Engineer: An exposed leucine on a helix, flanked by polar and greasy neighbours, marks this site on AP complex subunit sigma from Apocrita.

The target is: MQFMLLFSRQGKLRLQKWYVAHPDKLKKKITRELITTILARKPKMSSFLEWKDVKVVYKRYASLYFCCAIEQNDNELLTLEIIHRYVELLDKYFGSVCELDIIFNFEKAYFILDELLVGGEIQETSKKNVLKAIAAQDLLQEEETPQGFFEDHGLG

The starting nanobody is: QVQLQESGGGLVQAGGSLRLSCAASGSISDIDAMGWYRQAPGKQRELVAVILDKETNYADSVKGRFTISRDNAKNTVYLQMDSLRPEDTAVYYCNALDDDGTLPEYWGQGTQVTVSS

Computed backbone of the complex, before any changes:
Amino acid sequence: MQFMLLFSRQGKLRLQKWYVAHPDKLKKKITRELITTILARKPKMSSFLEWKDVKVVYKRYASLYFCCAIEQNDNELLTLEIIHRYVELLDKYFGSVCELDIIFNFEKAYFILDELLVGGEIQETSKKNVLKAIAAQDLLQEEETPQGFFEDHGLG
Amino acid sequence: QVQLQESGGGLVQAGGSLRLSCAASGSISDIDAMGWYRQAPGKQRELVAVILDKETNYADSVKGRFTISRDNAKNTVYLQMDSLRPEDTAVYYCNALDDDGTLPEYWGQGTQVTVSS
């Protein structure tokens, strides 16, 4: 996988994860052109498209588009499964995920993605294990505040 | 190990129909998703259709003509190909993802479909 984009129906980028190195100017150009291309497609068109030198797999869930660019020898079925699992994880964490959840919790959305993928390859397929890692991270972030959660549990 | 076996390929006239089958066997944990790819001579392998949980998705070139379906009890996927065209001529490959905790992908050996004008 070269990159994943999340964007709104209006073409507003909400999340971007790049697994290939590009100058920021090129990333912005790729993003703008790809979003424009996907949004011009009719709703009945395939979730799979050839775009420049890459294959693109995209899917709409509610108000968000999930888009992955992959190499010609990469598997579109696996890529679609990755999108489905990421949406399921976001739904389980946020409770019926919407665009505003991503906007206001972008760090958590990135963390969930990073638990699922490493270097653009699937790392963990168990939704339970991914949610467990997220819960552990939430606990550590609470400890970085002055609230002292370990004192509340009575543990040393 | 999962093994995939395609069947149902052959020679058919343009406008005709074929039904492909792909049965999964071996050490199966939970076949998560299945699909069909095809490769014409001198071309790269391309996606045709996929079935993932309750959803199906098709390449634009086959949408409305091909139908993918699955029998979960038999770990078998089907591709009903209607209104066949000469450009559908290719070797058709079955692909499956088994959820053993790592989602390994498996491929069949392929079945030839030839559409004559």

Analyst: The complexes are modelled and the binding outcomes predicted from them, so neither is measured. Numbering runs sequentially along each chain, without an antibody scheme.

Engineer: With L97Y in CDR3, is binding tightened or loosened?

Analyst: Greatly loosened, the prediction says. Leucine nestles against target L77, L78 and E81, whereas tyrosine leaves no reliable pose. Its ring may be too bulky.

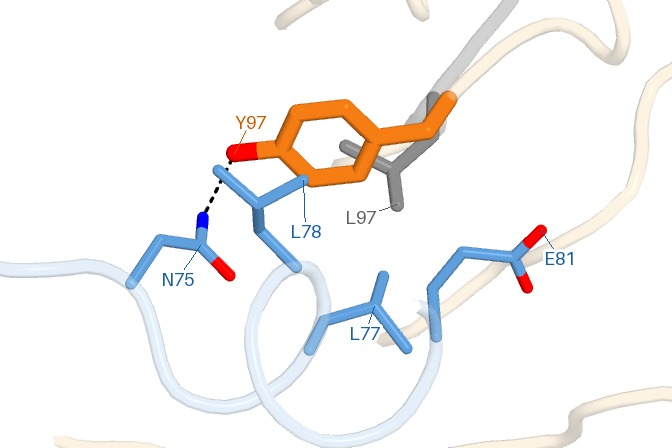
L97Y near target N75, L77, L78 and E81, with the old side chain gray, the new one orange and target residues blue. Throughout, dashed lines are the polar contacts of just the one model drawn; the discussion ignores those that don't recur across predictions.

Engineer: Predict the consequence of E105Q, also in CDR3.

Analyst: Probably weaker engagement. Glutamate hydrogen-bonds to target N75 and rests against it. Glutamine is similarly shaped, yet the pose becomes uncertain, suggesting the charge matters.

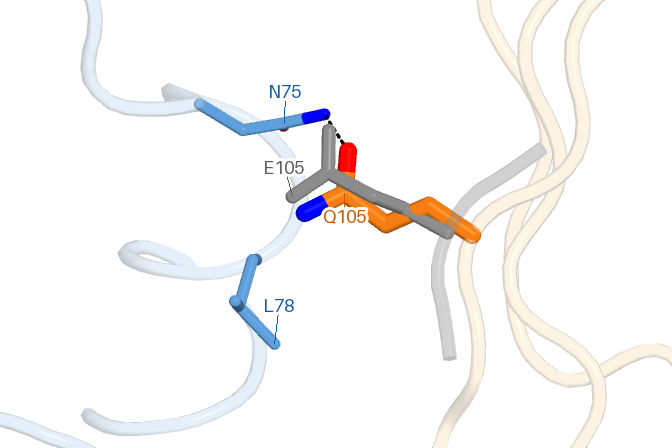
E105Q beside target N75 and L78.

Engineer: Say we put G35P into CDR1. Gain, loss, or no real change?

Analyst: A large predicted loss. Glycine only grazes target L77, so contacts explain little. The variant cannot be placed reliably, perhaps because proline distorts the backbone.

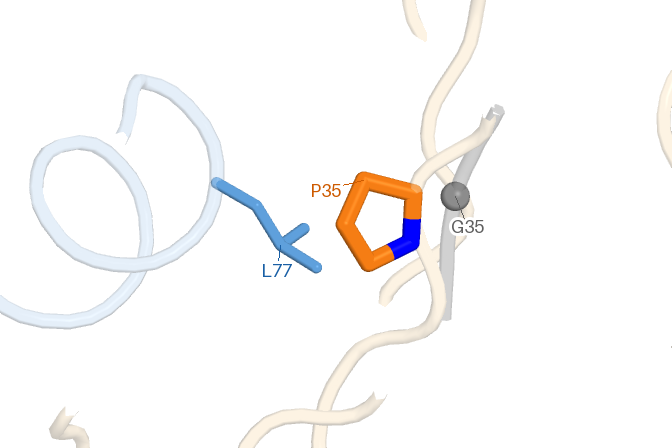
G35P overlaid on the earlier pose, near target L77.

Engineer: Does N57Q in CDR2 tighten or loosen binding?

Analyst: Loosens it, as modelled. Asparagine hydrogen-bonds to both the side chain and backbone of target S47, lying against S47 and F48. The longer glutamine keeps only the side-chain bond and the F48 contact.

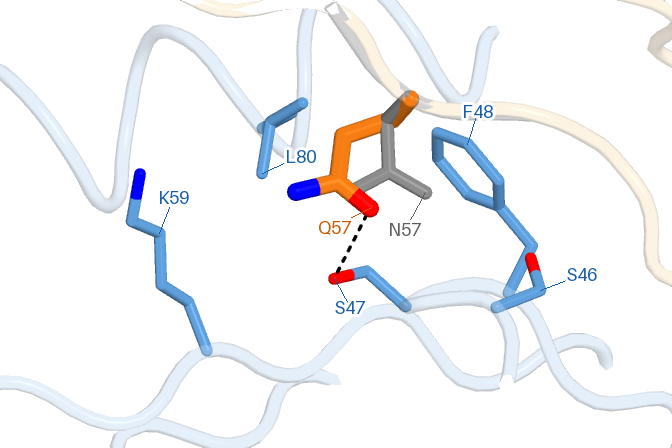
N57Q with target S46, S47 and F48.

Engineer: What should L97P do to engagement?

Analyst: Probably weaken it greatly. Leucine's fit against target L77, L78 and E81 gives way to an unsettled complex. Since tyrosine also fares badly, this spot seems to need leucine's shape.

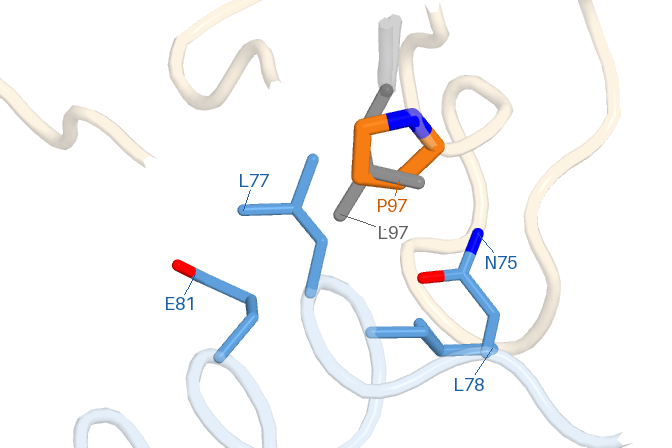
L97P overlaid on the earlier pose, near target L77, L78 and E81.

Engineer: Suppose CDR3 carries D99Y. Gain, loss, or neither?

Analyst: A large computed loss. Aspartate forms a salt bridge with target R85. Neutral tyrosine cannot, which may be why no dependable pose emerges.

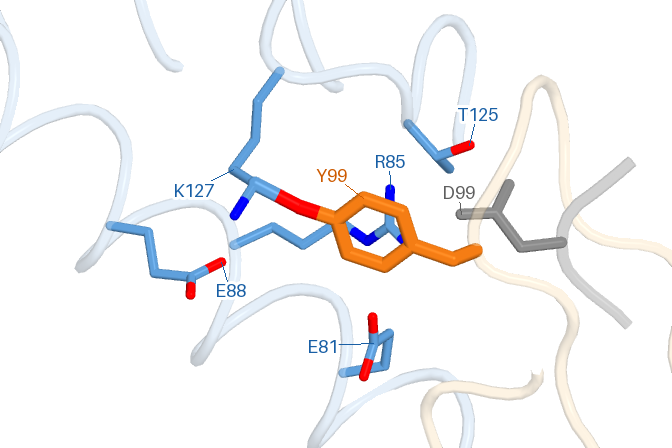
D99Y among target E81, R85 and E88.

Engineer: With N57S, is binding tighter or looser?

Analyst: Looser, by prediction, and the pose is doubtful. Serine may be too short to reproduce asparagine's hydrogen bonds with target S47.

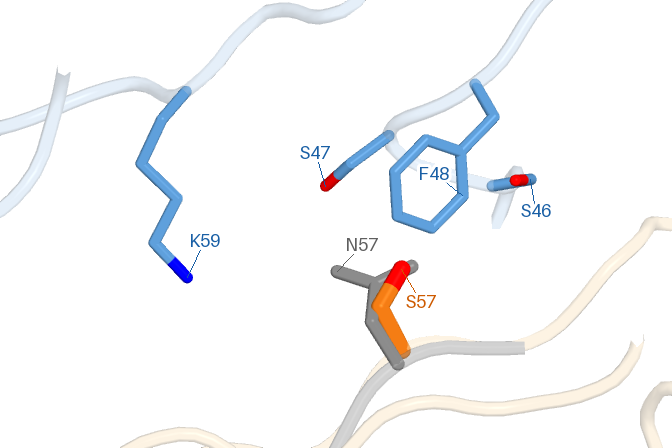
N57S near target S46, S47 and F48.

Engineer: Predict engagement with E105T.

Analyst: Probably far weaker, with no trustworthy pose. Threonine lacks both the charge and the reach glutamate offers target N75, which could explain a steeper drop than with glutamine.

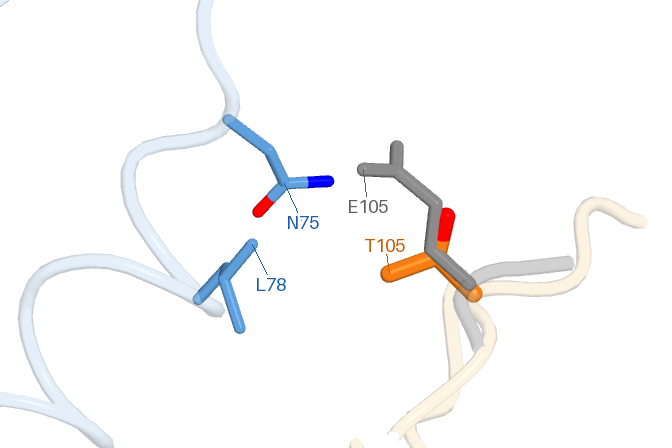
E105T beside target N75 and L78.

Engineer: Say we introduce Y58S in CDR2. Gain, loss, or no real change?

Analyst: A predicted gain, so this round replaces the starting design as the running best. Either residue hydrogen-bonds to target S46 through its own backbone. Elsewhere, binder K63 now settles against target M45 and S46, and binder D53 no longer sits near the like-charged target E88. The benefit seems indirect, perhaps a small shift in seating.

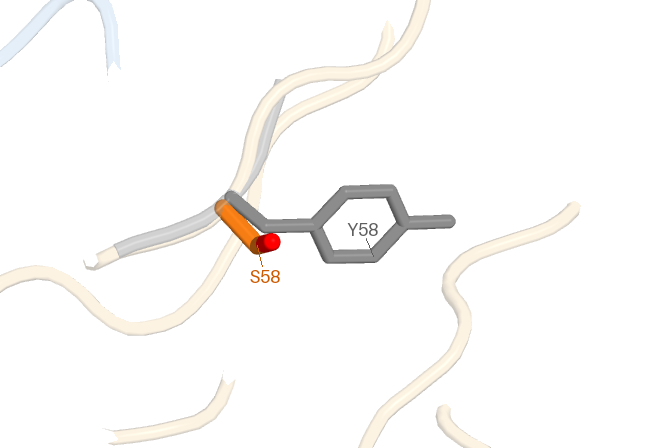
Y58S, with no target residue close enough to draw.

Engineer: On that background, does N57F tighten or loosen binding?

Analyst: Loosens it, in the model. Phenylalanine touches target F48, K59 and L80 but gives up the S47 hydrogen bonds. Binder Y37 also loses its bond to the target's L77 backbone, while binder V50 and K63 lose contact with target F48 and K44 respectively. Greasy contact apparently cannot replace asparagine's polar fit.

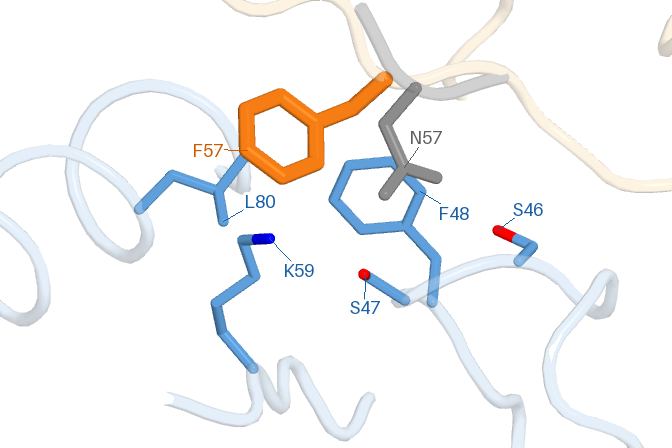
N57F with target S47, F48, K59 and L80.

Engineer: What do you expect from L103N in CDR3?

Analyst: Far weaker predicted engagement. Leucine lies across target L78, E81, R85 and T125, while asparagine yields no convincing pose. Even charged side chains have hydrocarbon stems, which likely suit a nonpolar partner.

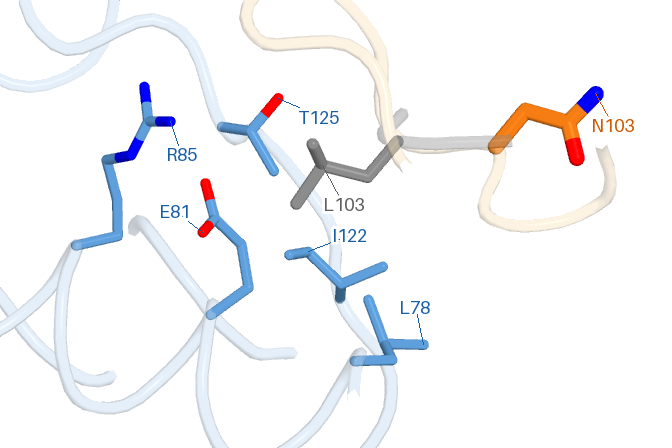
L103N among target L78, E81, R85 and T125.

Engineer: Take D53R in CDR2. Gain, loss, or neither?

Analyst: A computed gain, and it joins Y58S in the running best. Aspartate simply rests against target H84. Arginine keeps that contact and adds salt bridges to target E81 and E88, apparently outweighing its closeness to the target's positive R85 and K127.

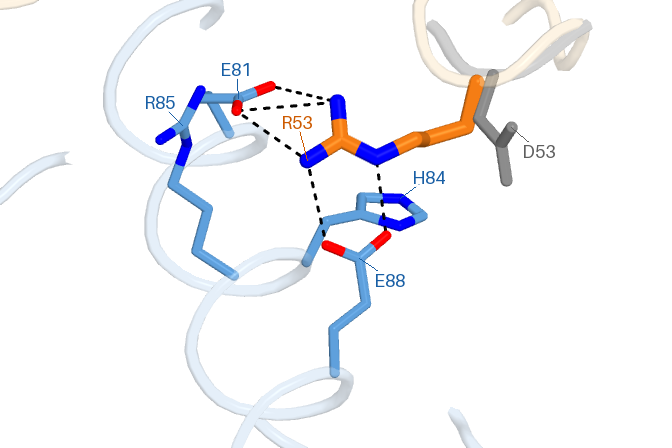
D53R with target E81, H84, R85 and E88.

Engineer: With E55I in CDR2, is binding tightened or loosened?

Analyst: Loosened, by the look of the prediction. Glutamate makes a salt bridge with target K59, whereas isoleucine merely brushes K59 and H84. The lost charge pair is the likely cost.

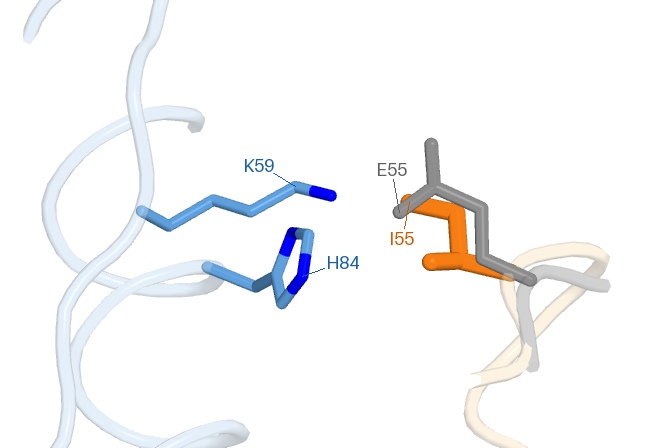
E55I near target K59 and H84.

Engineer: Predict the consequence of S58P.

Analyst: Probably little change in engagement, so serine stays. Proline loses the backbone hydrogen bond and only skims target S46. Binder N57 packing against target S47 also goes, as does binder K63 against target M45 and S46. The contacts don't explain why this costs so little.

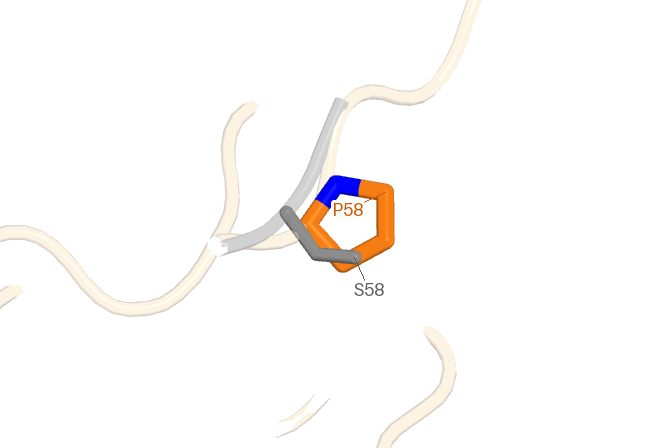
S58P, with no target residue near enough to show.

Engineer: Say we engineer V50R into CDR2. Gain, loss, or no real change?

Analyst: A large predicted loss. Valine sits against target F48 and L77, and with arginine no credible pose is found. A long, charged side chain presumably fits poorly in that greasy patch.

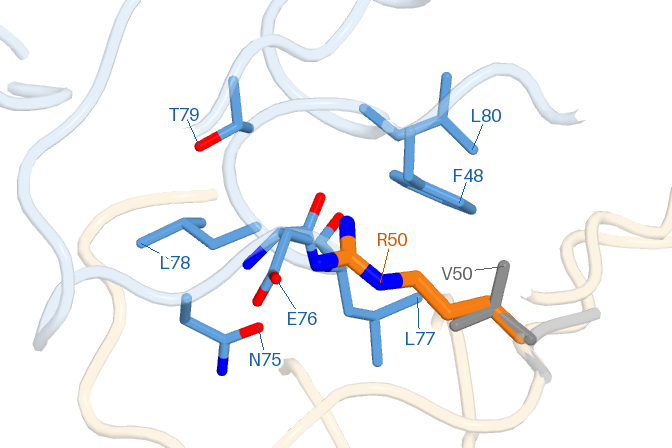
V50R overlaid on the earlier pose, near target F48, E76, L77 and L80.

Engineer: Which design comes out best overall?

Analyst: The one carrying the mutations Y58S and D53R, predicted to bind far better than the start, with a confidently modelled interface.

Its sequence is: QVQLQESGGGLVQAGGSLRLSCAASGSISDIDAMGWYRQAPGKQRELVAVILRKETNSADSVKGRFTISRDNAKNTVYLQMDSLRPEDTAVYYCNALDDDGTLPEYWGQGTQVTVSS

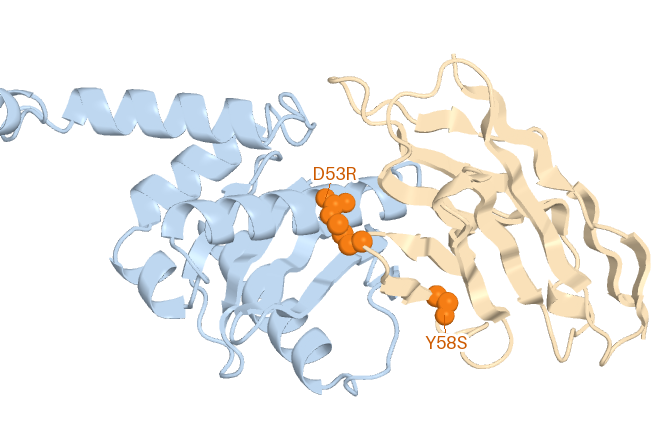
The final complex, with the target pale blue, the binder pale orange and the side chains changed by Y58S and D53R as orange spheres.

Engineer: So what does this target want from a binder?

Analyst: The predictions favor a snug aliphatic core, with binder V50, L97 and L103 covering target F48, L77 and L78. Around it they favor matched polar partners: binder N57 for target S47, E105 for N75, D99 for R85, E55 for K59, and R53 for E81 and E88. Binder Y37, L47, L52 and D60 also make contacts, though no round tests them. At binder position 58, serine does better than tyrosine, and proline does about as well as serine.

They disfavor putting bulk, charge or polarity into the core, proline at binder 35 or 97, neutralizing the acids at 55, 99 or 105, and trading N57 for something longer, shorter or aromatic.